# Sequence edits in a minibinder against a phage tail terminator

The target is the tail terminator from unclassified Caudoviricetes.

Target sequence: MSYTPAAARDHIRSTFWQTWKDPQRGWAGIVDGDGQPISLAEQPDLEWEADEPEDEMPDITKPLVYFYVRHYGSTPSSVGGESRKLVTRRGFVLVRVYAPAEGGLKIADALSYVVKTAFERKRGVGAGHGIIFRAWRPVETGPQKNGTFLTVSTVDFEYDEITGV

Starting binder sequence: MEELLQRLIDDFANGQPHSAMTFAIVIYDRVDPDNEEFKRLHKELKKALNEDAEPEIILRLQRQLFDIYKRENS

Structure prediction before any mutation:
């Protein structure tokens, strides 16, 4: 299965979105560490970052999720003939979850877990998908200067691109 | 916090490139916003990450930022 980087990014975003909107697996179905439902007053904001993550801490009144896909340089795996080459593309999904101070760590962790649900052991669906997602790696950073809690989640991915033609 | 930042540096050095992006995000609010040296180095780290700079350049920038963090939080 082959992707361009743009198509892979779109598929990765779509994979997360389908999980996110699912009433049981997504934001509406989050649970605490004991499996008890967490009811959010309103839907968290989800923003697709096109550029590198912003530096400034957002001012928020409800949870906010930034979703970032980064391809990084990797040594190409060259397989094939003169005009077609197989290149292994690698990168990561980085998801920042900010939660307001009230209930913040619990909410930030629960929303970050949606990343695990979307990607861990996830293979592309449908014929010919070949994006491999690796283990979910959350980082809890504790309260920020403004009392907002931040959890940063990453998931490595890789896929093959056939170039040329 | 110090232990987390050190762990993120070590993870990058051991071949986990996403750890440097996480480091940049985590450390940003941990130093005085008026520290111009920190702001400059932080911008340099983000630029280096966006340009897929050599790992040794990224690691050096992480260590410089971490030194500033330690000075301000010791």
């Amino acid at each position: 299965m082959s992707y361009t980087p743009a198509a892979a990014r779109d598929h990765i975003r779509s994979t997360f979105w389908q999980t996110w909107k699912d009433p049981q697996r997504g934001w509406a179905g989050i649970v605490d560490g004991d499996g008890q439902p967490i009811s959010l007053a309103e839907q968290p904001d989800l923003e697709w970052e096109a550029d590198e993550p912003e530096d400034e801490m957002p001012d928020i009144t409800k949870p906010l999720v930034y979703f970032y896909v980064r391809h990084y340089g990797s040594t190409p795996s060259s397989v094939g003939g003169e005009s077609r080459k197989l290149v292994t593309r690698r990168g990561f999904v980085l998801v920042r979850v900010y939660a307001p101070a009230e209930g913040g760590l619990k909410i930030a962790d629960a929303l970050s877990y949606v990343v695990k649900t979307a990607f861990e052991r996830k293979r592309g669906v449908g014929a010919g998908h070949g994006i491999i997602f690796r283990a979910w790696r959350p980082v809890e950073t504790g309260p920020q200067k403004n009392g907002t809690f931040l959890t940063v989640s990453t998931v490595d991915f890789e896929y093959d691109e056939i170039t040329g033609v | 916090m110090e232990e987390l930042l050190q762990r993120l540096i070590d993870d990058f050095a051991n071949g986990q490139p996403h750890s440097a992006m996480t480091f940049a995000i985590v450390i940003y609010d941990r130093v005085d916003p008026d520290n111009e040296e920190f702001k400059r180095l932080h911008k340099e780290l983000k630029k280096a990450l966006n340009e897929d700079a050599e790992p040794e350049i990224i690691l050096r920038l992480q260590r410089q930022l971490f030194d500033i963090y330690k000075r301000e939080n010791s």

All structures, and the effect of every edit, come from computational prediction rather than measurement.

## Lys46 to Met

The first step changes Lys46, in the binder's third helix, to Met. The lysine packs against target Glu52, forms a salt bridge with Asp55 and hydrogen-bonds to the Pro53 backbone. Predicted affinity is essentially unchanged, and the starting design remains the parent sequence. Met46 keeps only the Glu52 contact, while binder Met21 reaches target Arg70. The lysine's polar bonds appear dispensable in this setting.

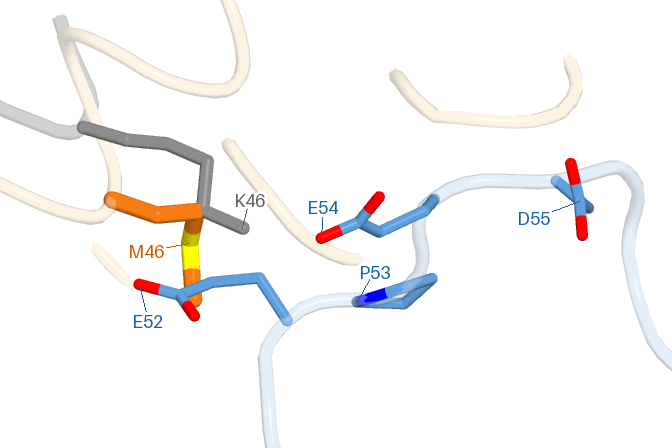
Lys46 to Met beside target Glu52 to Asp55, with the old side chain gray, the new one orange and target residues blue. In every panel, a dashed line is a polar contact in that particular model; a bond that most other predictions lack is treated as absent in the text.

## Asp29 to Arg

Asp29, a second-helix residue lying against target Met57, becomes Arg. Predicted affinity decreases sharply, and the edit is dropped. The model cannot place this binder reliably, so no contacts explain the loss, although a long cation may be unwelcome near target Lys145.

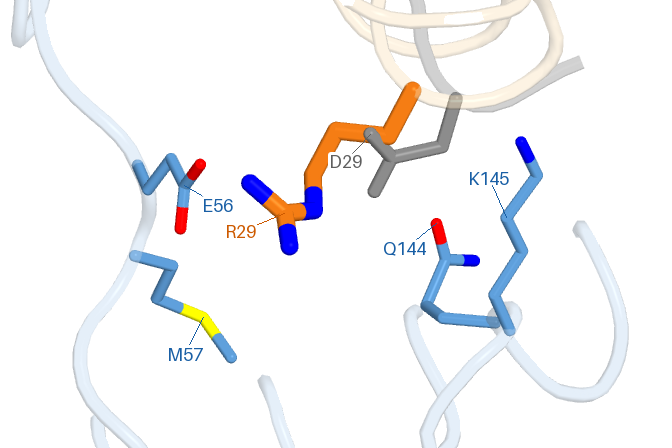
Asp29 to Arg, with target Glu56, Met57, Gln144 and Lys145.

## Asn50 to Tyr and Asp52 to Thr

This step changes binder Asn50 to Tyr and Asp52 to Thr. The third-helix asparagine hydrogen-bonds to target Glu52, while the loop aspartate pairs with target Arg70 and bonds to the Gly73 backbone. The variant comes out behind in the prediction and is discarded. Tyr50 rests on target Glu52 and Arg70, but Thr52 only grazes the surface. Losing the salt bridge may matter, though either edit could be responsible.

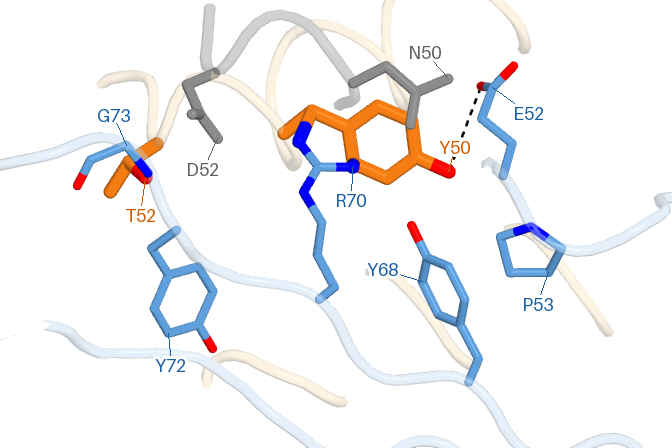
Asn50 to Tyr and Asp52 to Thr, with target residues including Glu52, Arg70 and Gly73.

## Glu51 to Gln

Glu51, in the third helix, only brushes target Arg70 and is changed to Gln. The prediction hardly moves, so the parent sequence stands. Gln51 is equally peripheral, which probably explains why the charge matters little.

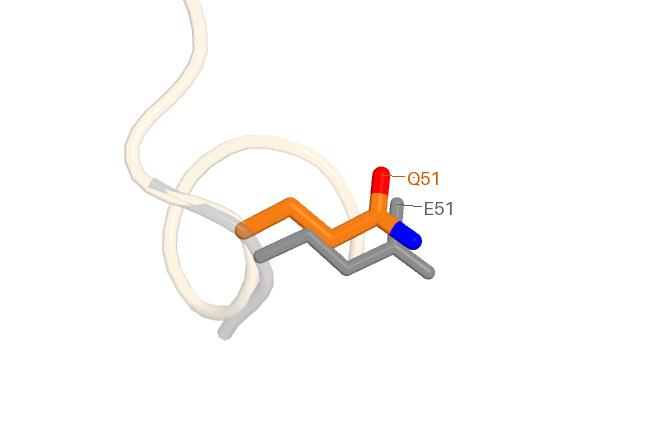
Glu51 to Gln, with no target residue near enough to be drawn.

## Leu4 to Ala and Lys46 to Arg

First-helix Leu4, which covers target Val139, becomes Ala, and Lys46, beside the target's acidic Glu52 to Glu56 loop, becomes Arg. Predicted affinity decreases, and neither edit is kept. Arg46 forms salt bridges with target Glu52 and Asp55, whereas Ala4 loses touch with the target. Reduced hydrophobic packing is a plausible cause, even though binder Leu8 now reaches Val139.

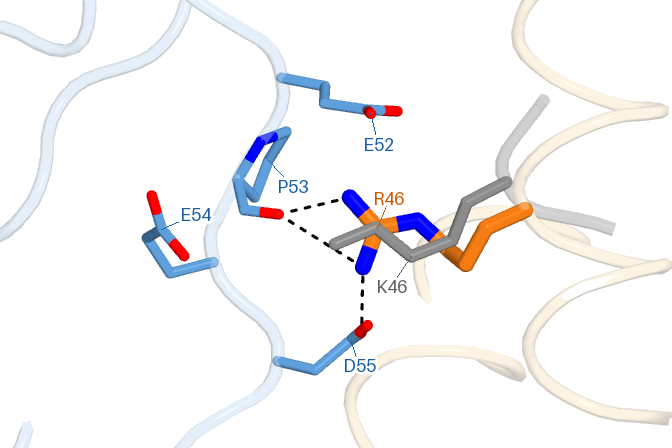
Lys46 to Arg, with target Glu52, Pro53, Glu54 and Asp55.

## Arg30 to Val and Lys46 to Leu

The binder's loop residue Arg30, hydrogen-bonded to the backbone of target Thr141 and Pro143, becomes Val. Lys46, the partner of target Asp55, becomes Leu. The pair falls far behind in the prediction and is rejected. No dependable binding arrangement emerges. Since Met is tolerated at 46, suspicion falls on Val30, which cannot make those side-chain bonds, but neither edit is tested alone.

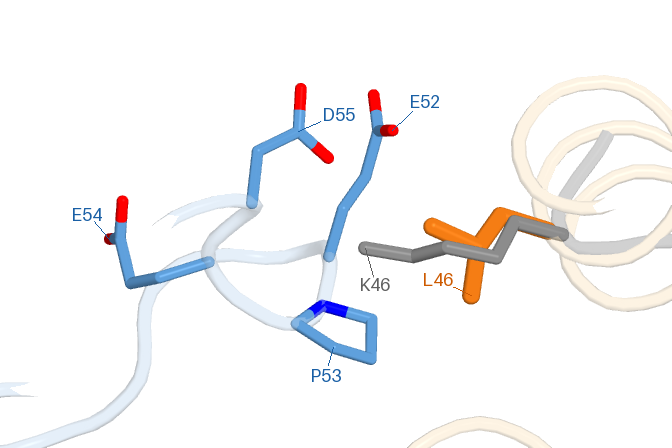
Lys46 to Leu, with target residues Glu52 to Asp55.

## Ala24 to Arg and Arg30 to Lys

Ala24, in the second helix and without lasting target contact, becomes Arg, while Arg30, bonded to the target backbone at Thr141 and Pro143, becomes Lys. Predicted affinity increases, and both edits enter the parent sequence. Arg24 forms salt bridges with target Glu52 and Asp55 and bonds to the Pro53 backbone. Lys30 makes only light contact here, so the added cation at the acidic loop is the likelier source of the gain.

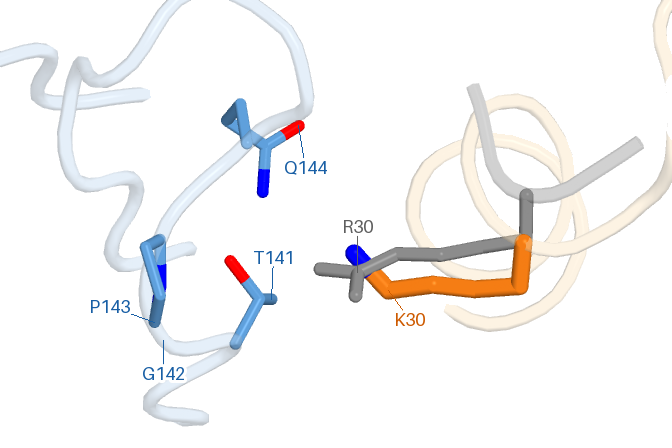
Arg30 to Lys, with target Thr141, Gly142, Pro143 and Gln144.

## Gln16 to Glu and Thr22 to Val

Binder Gln16, in a loop at the fringe of target Arg137 and Asp156, becomes Glu. Second-helix Thr22, seated on target Val139 and Val152, becomes Val. This variant comes out ahead in the prediction and becomes the parent sequence. Glu16 pairs with Arg137 despite the like charge of nearby Asp156, and Val22 meets the same valines with a methyl in place of a hydroxyl. Either the ion pair or the better hydrophobic match could account for the gain.

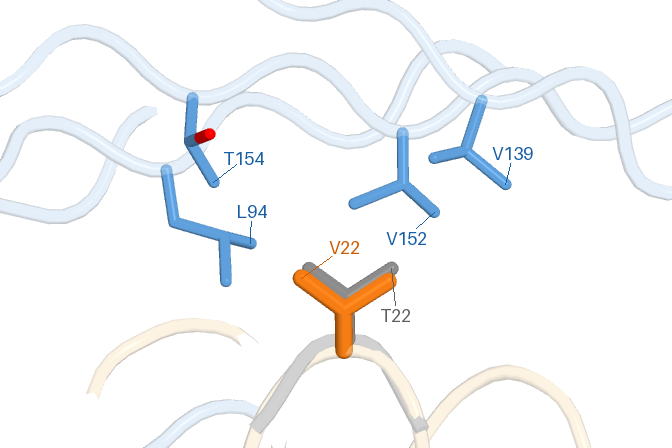
Thr22 to Val, with target Leu94, Val139, Val152 and Thr154.

## Arg24 to Met and Lys30 to Ala

Arg24, paired with target Glu52 and Asp55, becomes Met. Lys30, which in the current parent sequence bonds to the target backbone at Thr141 and Pro143, becomes Ala. A large decrease in predicted affinity follows, and both edits are dropped. Met24 makes no stable contact, and Ala30 only skims target Lys145. Removing polar anchors at two separate sites probably explains the size of the loss.

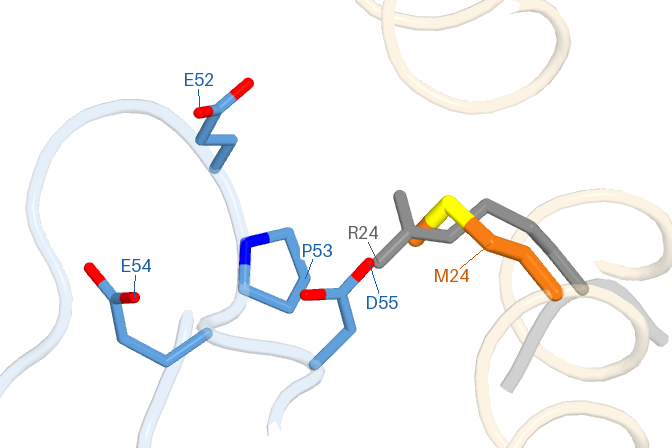
Arg24 to Met, with target Glu52, Pro53, Glu54 and Asp55.

## Met21 to Gln

Second-helix Met21, nestled among target Pro53, Tyr68, Phe92 and Leu94, becomes Gln. The variant comes out behind in the prediction, so Met stays. Gln21 retains only Phe92, and binder Arg24 loses its bridge to target Glu52. A polar amide seems poorly suited to this hydrophobic patch.

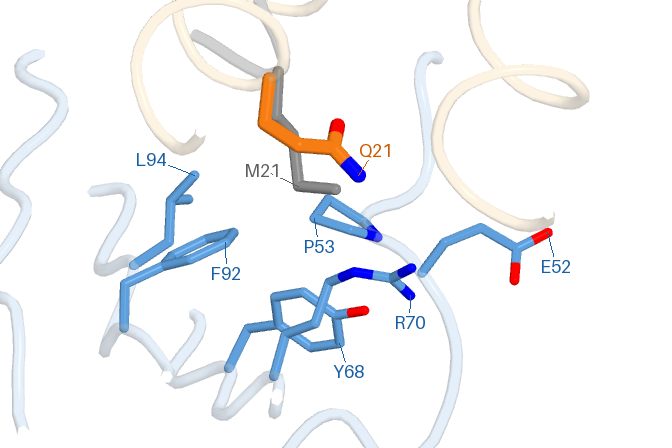
Met21 to Gln, with target residues including Pro53, Tyr68, Phe92 and Leu94.

## Glu16 to Asp and Arg24 to Gly

This step shortens Glu16, the partner of target Arg137, to Asp and changes Arg24, at the acidic loop, to Gly. Predicted affinity decreases steeply, leaving the parent sequence in place. Asp16 preserves its salt bridge, but Gly24 no longer engages the target. The missing arginine is the likelier cause, and glycine may also loosen the helix.

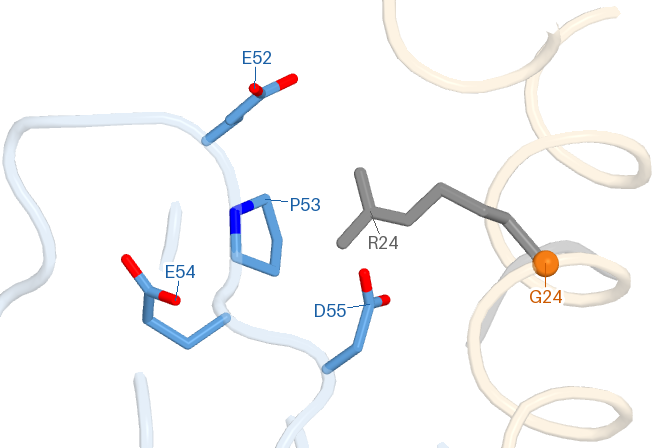
Arg24 to Gly, with target residues Glu52 to Asp55.

## Arg24 to Gly and Lys46 to Arg

Arg24, bridging target Glu52 and Asp55, again becomes Gly. Lys46, now paired with target Glu54 and Asp55, becomes Arg. The combination comes out behind in the prediction and is not retained. Arg46 makes the salt bridges and Pro53 backbone bond previously supplied by Arg24. This may explain why the loss is milder than in the preceding step, although the variants also differ at position 16.

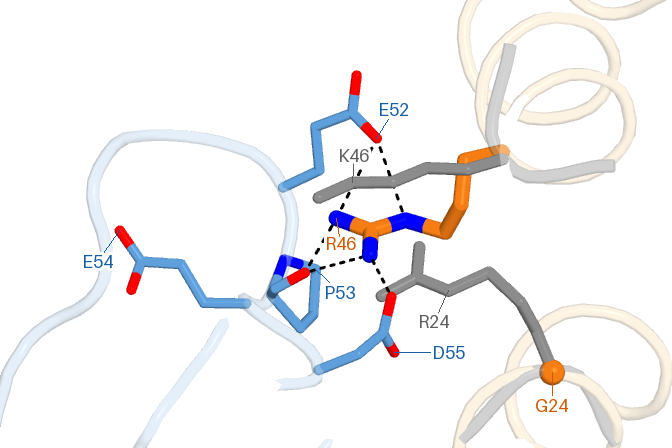
Lys46 to Arg and Arg24 to Gly, with target Glu52, Pro53, Glu54 and Asp55.

## Glu16 to Phe and Lys30 to Arg

Glu16, paired with target Arg137, becomes Phe, and Lys30, bonded to the backbone of target Thr141 and Pro143, reverts to Arg. Predicted affinity decreases, and the edits are set aside. Arg30 keeps the same bonds, while Phe16 lies against Arg137 without offering a countercharge. The lost salt bridge is therefore the more plausible explanation.

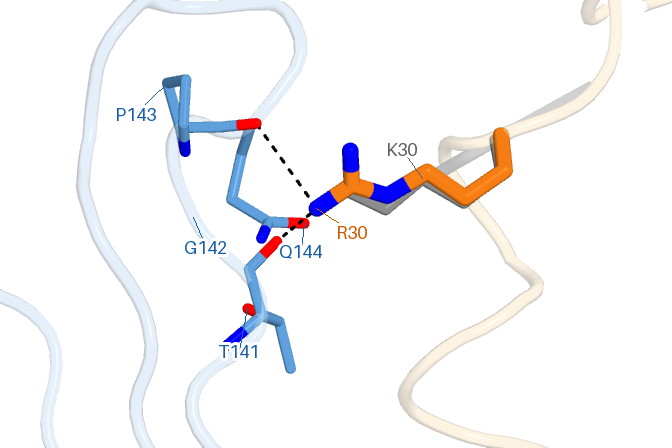
Lys30 to Arg, with target residues Thr141 to Gln144.

## His18 to Glu

His18, early in the second helix, packs against target Phe92, Arg137 and Thr154 and hydrogen-bonds to Asp156. It is changed to Glu. The edit comes out ahead in the prediction and joins the parent sequence. Glu18 still touches Phe92 and Thr154, and adds a hydrogen bond to target Tyr72 and a salt bridge with Arg137. These apparently outweigh repulsion from Asp156.

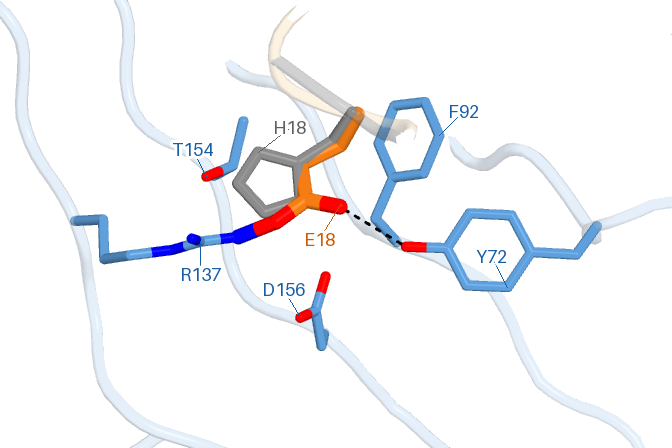
His18 to Glu, with target Tyr72, Phe92, Arg137, Thr154 and Asp156.

## Glu18 to Asn and Lys46 to Ile

Glu18, bonded to target Tyr72 and Arg137, becomes Asn, and Lys46, paired with target Asp55, becomes Ile. Predicted affinity decreases greatly, and the parent sequence is retained. Asn18 bonds to target Asp156 instead of the glutamate's partners, and Ile46 loses contact. Both edits remove a salt bridge, and their shares of the loss cannot be separated.

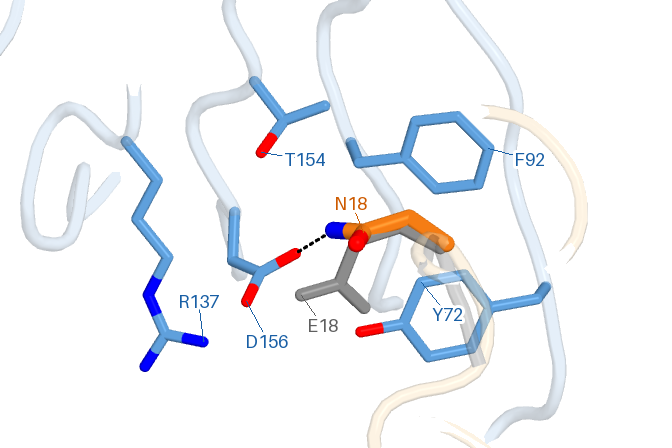
Glu18 to Asn, with target Tyr72, Phe92, Arg137, Thr154 and Asp156.

## Arg24 to Phe and Tyr28 to Lys

Arg24, paired with target Glu52 and Asp55, becomes Phe. Second-helix Tyr28, which rests on target Asp55 and hydrogen-bonds to Glu56, becomes Lys. In the prediction the variant comes out behind, so neither edit carries forward. Phe24 merely packs against Asp55, and Lys28 pairs with that aspartate while binder Lys46 loses its bridge. The relocated charge apparently cannot replace the lost polar network.

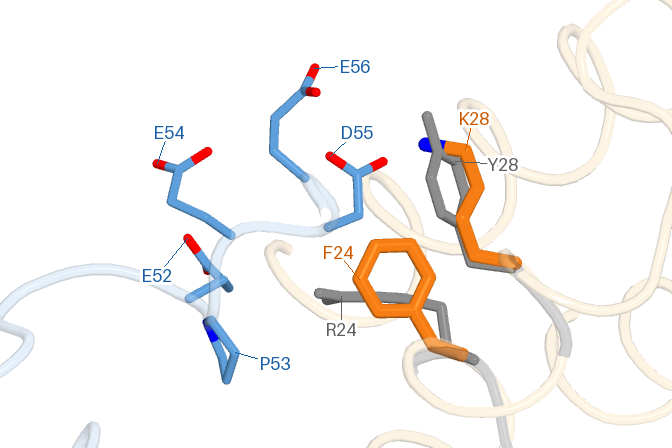
Arg24 to Phe and Tyr28 to Lys, with target residues Glu52 to Glu56.

## Glu18 to Tyr and Ile25 to Asp

Glu18, the partner of target Tyr72 and Arg137, becomes Tyr. Second-helix Ile25, packed against target Pro53, Leu94 and Arg96, becomes Asp. Predicted affinity decreases by a wide margin, and the edits are rejected. With no trustworthy model of the complex, the cause is uncertain. Burying a charge at 25 could be costly, as could replacing the acid at 18 with a bulky ring.

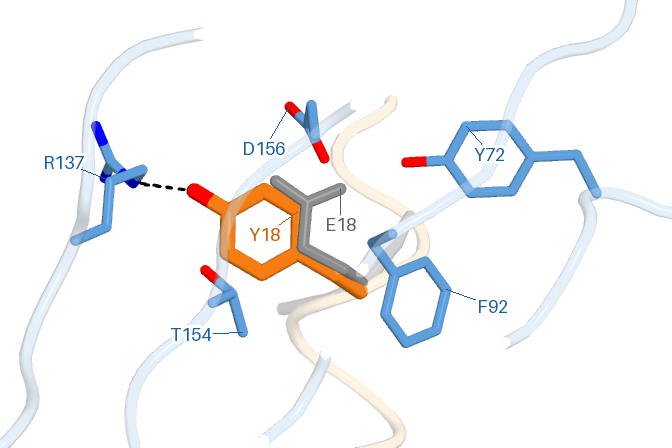
Glu18 to Tyr, with target Tyr72, Phe92, Arg137, Thr154 and Asp156.

## The resulting design and the target's preferences

The best design carries Gln16 to Glu, His18 to Glu, Thr22 to Val, Ala24 to Arg and Arg30 to Lys. It comes out far ahead of the start in the prediction, with a confidently modelled interface.

Final binder sequence: MEELLQRLIDDFANGEPESAMVFRIVIYDKVDPDNEEFKRLHKELKKALNEDAEPEIILRLQRQLFDIYKRENS

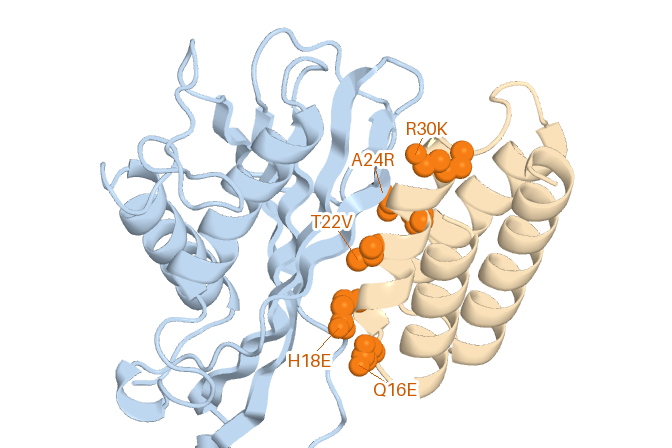
The final complex, with the target pale blue, the binder pale orange and side chains that differ from the start as orange spheres.

The predictions favor a binder whose second helix presents a hydrophobic center flanked by complementary charges. Binder Met21, Val22 and Ile25 cover target Pro53, Tyr68, Phe92, Leu94, Val139 and Val152, assisted by Leu4 and Val26. On one flank, the target's acidic loop favors Arg at binder position 24, supported by Tyr28 and the more replaceable Lys46. On the other, target Arg137 favors Glu at 18 and probably an acid at 16. Binder position 30 appears to need Lys or Arg to reach the target backbone near Pro143, and binder Asp52 supplies a partner for target Arg70.

The predictions disfavor polar replacements for binder Met21 or Ile25, Arg at 29, small aliphatic residues at 30, and removal of Arg24. Only the preferences at 18, 21 and 29 are supported by single edits; the others are inferred from paired edits and modelled contacts.